Scientist: The target is a DUF4286 domain-containing protein from Flavobacteriales: MFIHNITTNVDESVVNDWLDWMHQTQIPAIMETGKFLSVKLCEVLVKEDLGGVTFAVQLTAETKEKLSSYLTDHSYKFKEAEMKLFNGKFGTFTTELKVISEYNH

The starting minibinder is: MRELLLEIADAAAKNFEENNLESDDEAEFRHAKRAVIAHMLLAIAPLIAGYSEEEQKEYSRFFAKALSERLEEVYREYVRNQ

Predicted complex (target, then binder):
């Protein structure tokens, strides 16, 4: 399994609107692509005061091919949708992870 | 430890340049820089966890400053080439 991790800093003035939009619109639309098994939306807990609020959205794909397909064919329209609503109030950093193991109770 | 943190800052800034830097918008960059720093502060936390609380704060501040400087250099070069 592979994780596309999207870390986003959001201006304090729009955090509630951004969260509502993420829950109601963006995440559901990302899931509708069929490329991901699950999504976690997390707040990044740092002690340093960096300004804004930082979140991590972790998109879990079953295969590298599904993740690559998403990045090539779909990710640009989700970036555009976010820019249309929140331009100047957010910025992102992305990383790619391969799941080596997972342990559950 | 300082040398390792500088290497990590270099790698993170290069990764941002290659995979995330797509716009010369200054406000967008300012927020993206905060996102990179927040993410990387969590990523280095295990490396410095064995130090005292005061030393961990010092290393975190050192790393955040080093990473911020590198991200700004990458951004200025990007803007110059647009």
């Amino acid at each position: 399994m592979f994780i596309h991790n999207i870390t986003t800093n959001v201006d304090e003035s729009v955090v509630n609107d951004w969260l509502d939009w993420m829950h109601q619109t963006q995440i559901p639309a990302i899931m509708e692509t069929g490329k991901f098994l699950s999504v976690k939306l997390c707040e990044v807990l740092v002690k340093e005061d960096l300004g804004g609020v930082t979140f991590a959205v972790q998109l879990t794909a079953e295969t590298k091919e599904k993740l690559s397909s998403y990045l090539t064919d779909h990710s640009y329209k989700f970036k555009e949708a976010e820019m249309k609503l929140f331009n100047g109030k957010f910025g992102t950093f992305t990383t790619e992870l391969k799941v080596i193991s997972e342990y559950n109770h | 430890m300082r040398e390792l943190l500088l290497e990590i800052a270099d790698a993170a800034a290069k990764n941002f340049e290659e995979n995330n830097l797509e716009s010369d918008d200054e406000a967008e960059f300012r927020h993206a820089k905060r996102a990179v720093i927040a993410h990387m502060l969590l990523a280095i936390a295990p490396l410095i966890a064995g130090y005292s609380e005061e030393e961990q704060k010092e290393y975190s501040r050192f790393f955040a400053k080093a990473l911020s400087e590198r991200l700004e250099e990458v951004y200025r070069e990007y803007v110059r080439n647009q």

Colleague: Every structure and binding outcome here comes from computation rather than experiment.

Scientist: What does A35G do in the binder's second helix?

Colleague: It is predicted to be deleterious. Ala35 rests against target Thr7 and Thr8, while glycine only grazes target Gly91, Thr92 and Phe93. Polar contacts from binder Asn20, Glu22 and His31 also disappear, so the methyl group may help seat the helix.

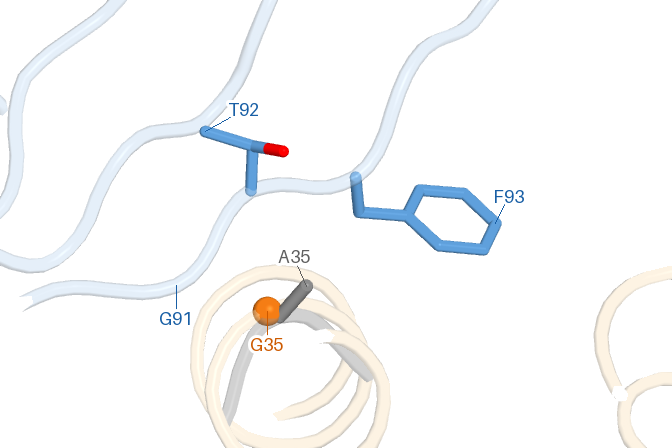
A35G, with the old binder overlaid on the new pose, shows the old side chain in gray, the new in orange, and target Gly91, Thr92 and Phe93 in blue. Only one of the repeated predictions is pictured each time, with dashes for its possible hydrogen bonds; the description keeps to bonds found in a majority of the models.

Scientist: And H31E, one turn earlier?

Colleague: Predicted binding is greatly reduced. His31 hydrogen-bonds to target Asn9 and lies against Asp11, Lys89 and Phe90. The glutamate design has no reliable pose, so repulsion from target Asp11 is only a possible explanation.

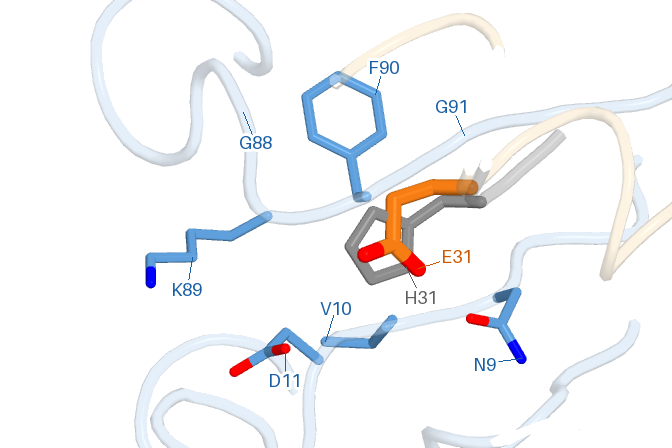
The H31E site is shown with target residues including Asn9, Asp11, Lys89 and Phe90.

Scientist: What about E28T in the same helix?

Colleague: It gives a large predicted gain and becomes the parent sequence. Glu28 leans on target Met83, whereas threonine just brushes Asn87, Gly88, Phe90 and Gly91. Binder Asn20 also gains a hydrogen bond to the backbone of target Thr94. A shorter, uncharged side chain may let neighbouring parts of the binder settle better.

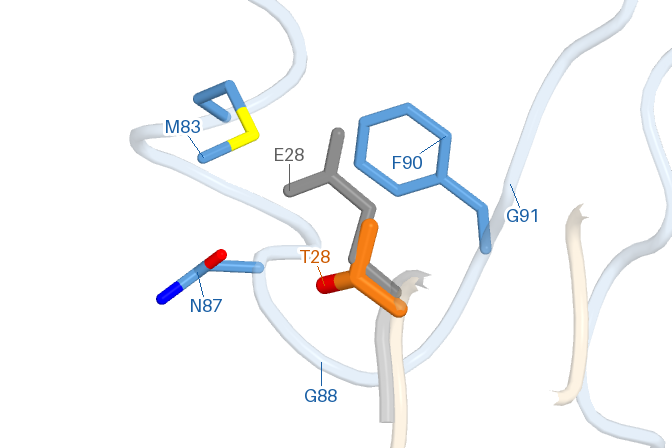
E28T is shown with target Met83, Asn87, Gly88, Phe90 and Gly91.

Scientist: How does F16Y fare in the first helix?

Colleague: It is predicted to be neutral, so Phe16 stays. Either ring sits against target Phe93, and the added hydroxyl makes no evident new contact.

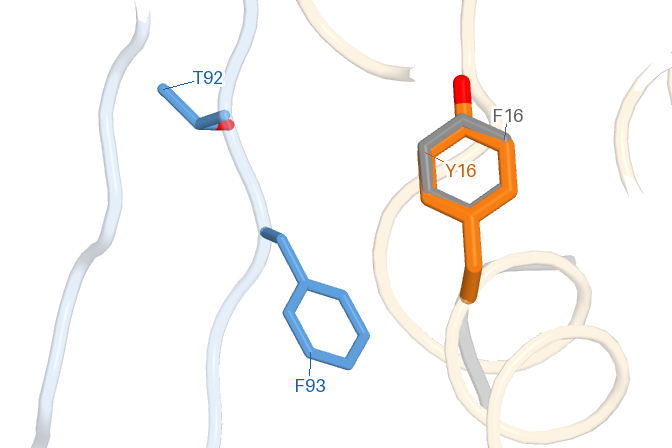
F16Y appears beside target Thr92 and Phe93.

Scientist: What happens with D25E+A32R, in the connecting loop and second helix?

Colleague: That design is inferior by the score. Binder residue 25 shifts its faint contact from target Gly88 to Asn87. Arg32 keeps alanine's contact with target Gly91 and adds Thr92. Despite gains elsewhere, binder Phe16 leaves target Phe93, and binder Asn20 loses its hydrogen bonds to target Thr94. Extra bulk may displace the first helix, though neither change is isolated.

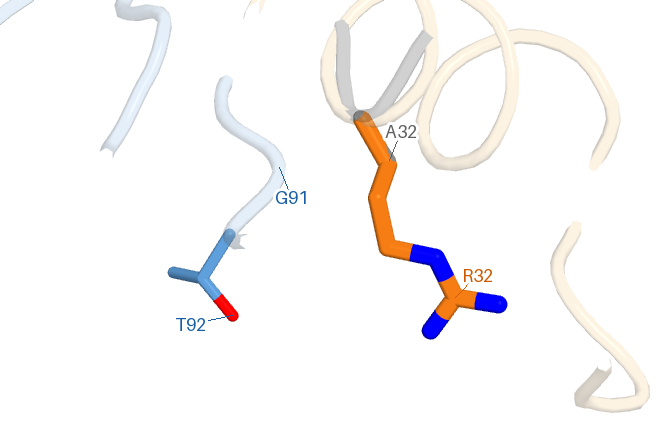
A32R is drawn with target Gly91 and Thr92.

Scientist: And A35E?

Colleague: The predicted loss is large, and no dependable pose emerges. Alanine's space against target Thr7 and Thr8 probably cannot hold a long, charged side chain. Together with the glycine result, this suggests a site sized for a methyl group.

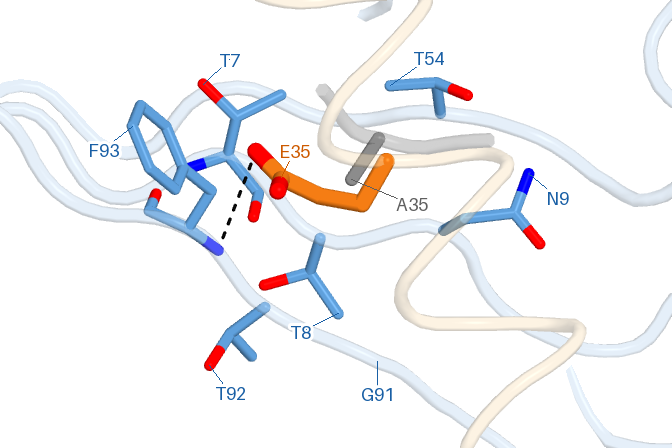
The A35E site is shown with target residues including Thr7, Thr8, Asn9 and Phe93.

Scientist: What does V36L do next door?

Colleague: It is predicted to be strongly deleterious. Both side chains touch target Phe93, but with leucine, binder Phe16 loses that ring. Hydrogen bonds from binder Asn20 to the target Thr94 backbone and from binder His39 to target Thr7 also go. The longer leucine may crowd a shared patch.

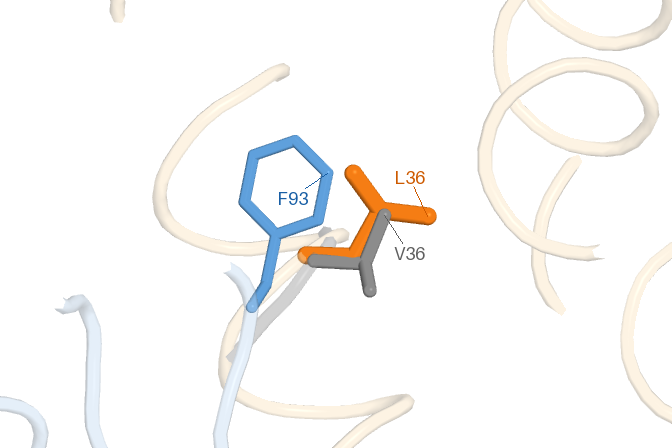
V36L appears with target Phe93.

Scientist: How about D25Y+T28I?

Colleague: Predicted binding is sharply reduced. Tyr25 presses on target Gly88, which aspartate only skimmed, and Ile28 reaches target Met83, as the original glutamate did. The same Phe16, Asn20 and His39 contacts vanish as with V36L. Bulk here may shift the binder, but the blame cannot be divided between the changes.

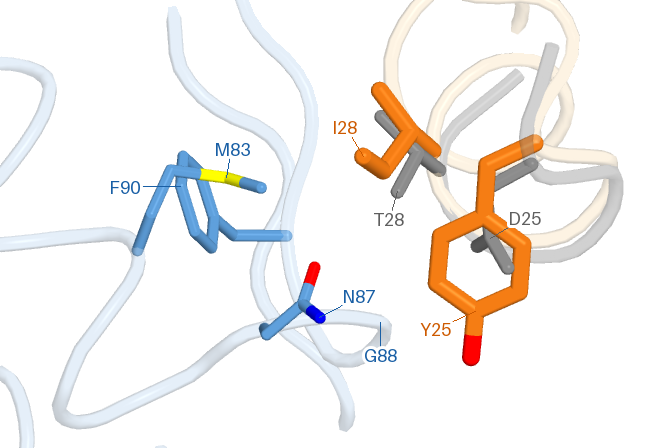
D25Y+T28I is shown with target Met83, Asn87, Gly88 and Phe90.

Scientist: And H31R+A38L, both in the second helix?

Colleague: This design is far inferior by the score. Arg31 keeps the hydrogen bond to target Asn9 and adds a salt bridge with Asp11. Leu38 extends alanine's contact with target Thr54 to Val44 and Val46. However, binder Arg34, Leu41 and Leu42 lose target Gly51, Glu48 and Val44, respectively. The larger pair may gain contacts at its neighbours' expense.

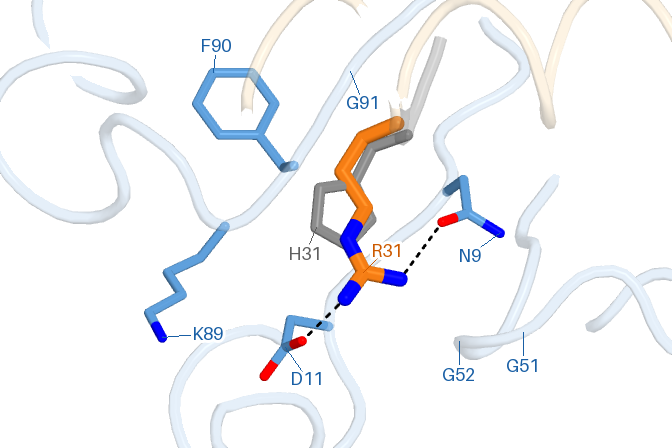
H31R is drawn with target residues including Asn9, Asp11, Lys89 and Phe90.

Scientist: What does S60R do in the third helix?

Colleague: Predicted binding is improved, and the change joins E28T in the parent sequence. Serine scarcely reaches target Glu48, while the long, positive arginine forms a salt bridge with that loop residue, apparently without disturbing other contacts.

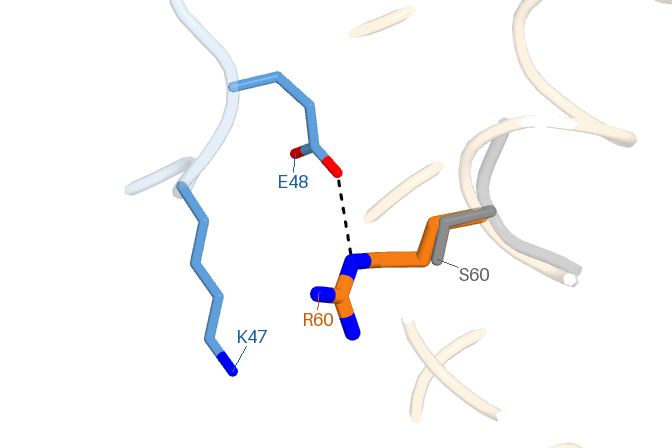
S60R appears with target Lys47 and Glu48.

Scientist: How does F16H compare with that parent sequence?

Colleague: It brings a large predicted loss. Histidine only grazes target Phe93, and binder His39 loses its hydrogen bond to target Thr7. Added contacts with target Lys47 and Glu48 do not compensate. A smaller, more polar ring probably covers Phe93 less well.

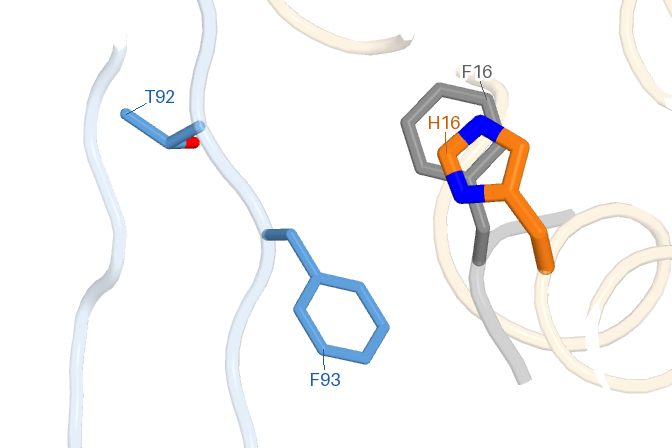
F16H is shown with target Thr92 and Phe93.

Scientist: And N20G, a turn along the first helix?

Colleague: It is predicted to be highly deleterious. Asn20 lies against target Phe93 and hydrogen-bonds to Thr94, including its backbone. Glycine does neither and merely skims target Thr92. Binder Phe16 also loses its packing, and His39 its hydrogen bond, suggesting that residue 20 helps anchor this region.

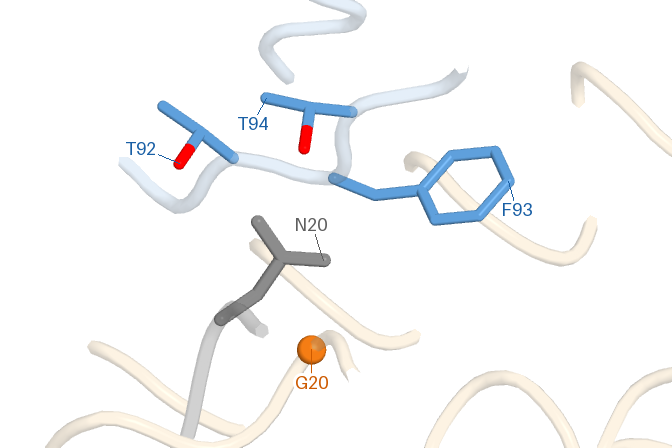
N20G is drawn with target Thr92, Phe93 and Thr94.

Scientist: What about N15A+H31Y?

Colleague: Predicted binding is much reduced. In the first helix, Ala15 gives up asparagine's light contact with target Phe93 through Thr95. Tyr31 hydrogen-bonds to target Asp11 instead of Asn9, and binder Asn20 loses its bond to the target Thr94 backbone. The larger ring may alter the fit, but either change could be responsible.

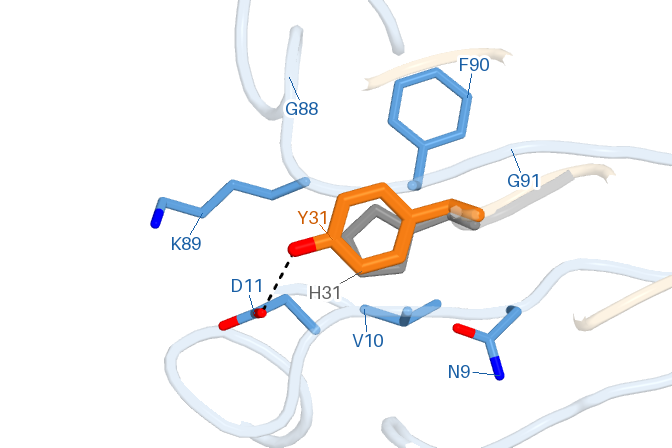
H31Y appears with target residues including Asn9, Asp11, Gly88, Lys89 and Phe90.

Scientist: How does F16N fare?

Colleague: It is far inferior by the score. Unlike phenylalanine, asparagine makes no lasting target contact, and binder Asn20 lets go of target Phe93 and Thr94. Hydrophobic packing at position 16 seems to support those neighbouring contacts.

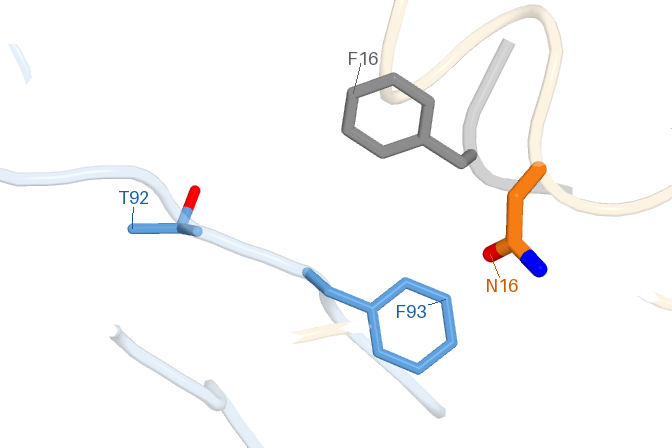
F16N is shown beside target Thr92 and Phe93.

Scientist: And N20D+L42V?

Colleague: The pair is predicted to be beneficial and enters the parent sequence. Asp20 retains asparagine's contacts and adds packing against target Thr94. In the second helix, Leu42 rests on target Val44, Leu45 and Val46, whereas valine only brushes the first two. Aspartate may accept hydrogen bonds more strongly, or valine may relieve crowding, but neither earns the credit alone.

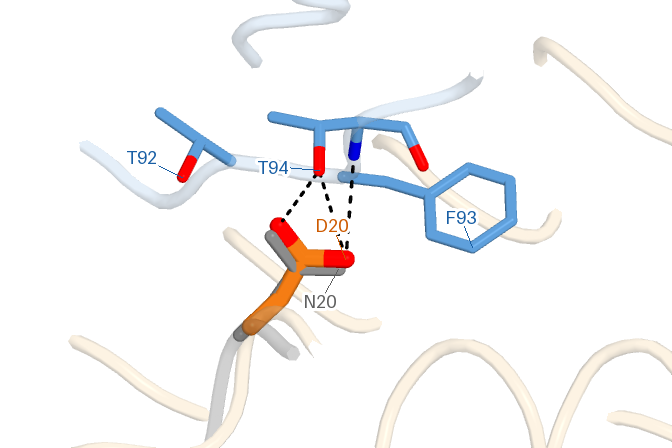
N20D is drawn with target Thr92, Phe93 and Thr94.

Scientist: What does F16L do?

Colleague: It gives a predicted loss. Leucine still meets target Phe93, and binder Asp20 gains contact with target Thr92, but binder His39 loses target Thr95. The contacts do not fully explain this, though a flat ring may suit Phe93 better.

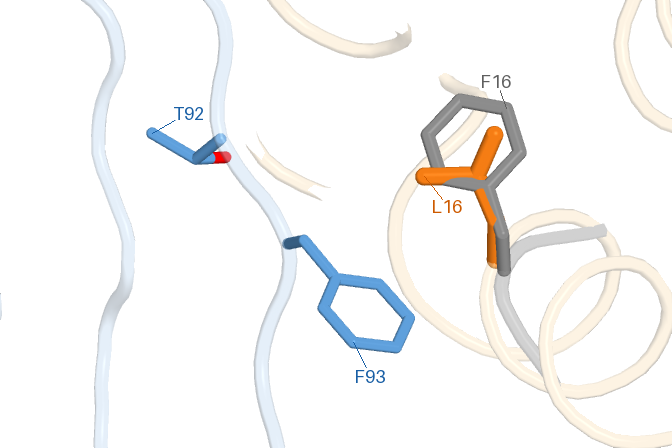
F16L appears with target Thr92 and Phe93.

Scientist: Which design is best overall?

Colleague: N20D+E28T+L42V+S60R has a confidently modelled interface and a large predicted gain over the start: MRELLLEIADAAAKNFEENDLESDDEATFRHAKRAVIAHMLVAIAPLIAGYSEEEQKEYRRFFAKALSERLEEVYREYVRNQ

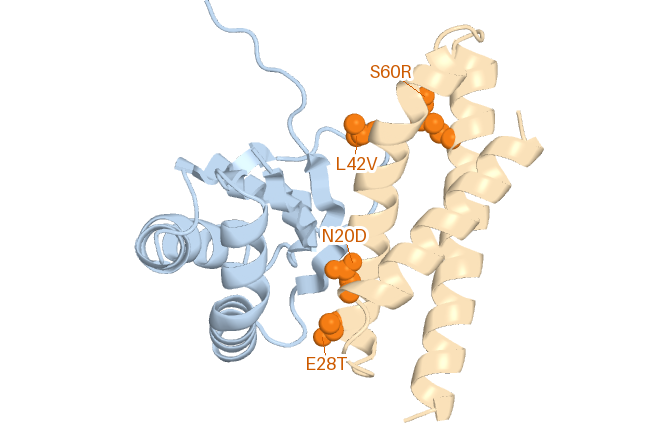
The whole final complex shows the target in pale blue and the binder in pale orange, with side chains that differ from the start as orange spheres.

Scientist: So what does this target want from a binder?

Colleague: The predictions favor a close fit around target Phe93 and Thr94. On the binder, that means phenylalanine or tyrosine at 16, valine at 36, and a short hydrogen-bonding residue at 20, either asparagine or, alongside Val42, aspartate. Binder Ala35 and His39 meet the strand carrying target Thr7. Histidine remains preferred at binder position 31, against target Asp11, Lys89 and Phe90, although its Asn9 hydrogen bond is absent from the final model.

Around that core, they favor a small threonine at binder position 28 and an arginine at 60 to reach target Glu48. Binder Glu22 pairs with target Lys79, and binder Arg34 bonds to the target Leu50 backbone, though neither is varied here. In the binder, the predictions disfavor glycine at 20 or 35, glutamate at 31 or 35, smaller or aliphatic residues at 16, and added bulk along the second helix, where new contacts repeatedly come at the cost of existing ones.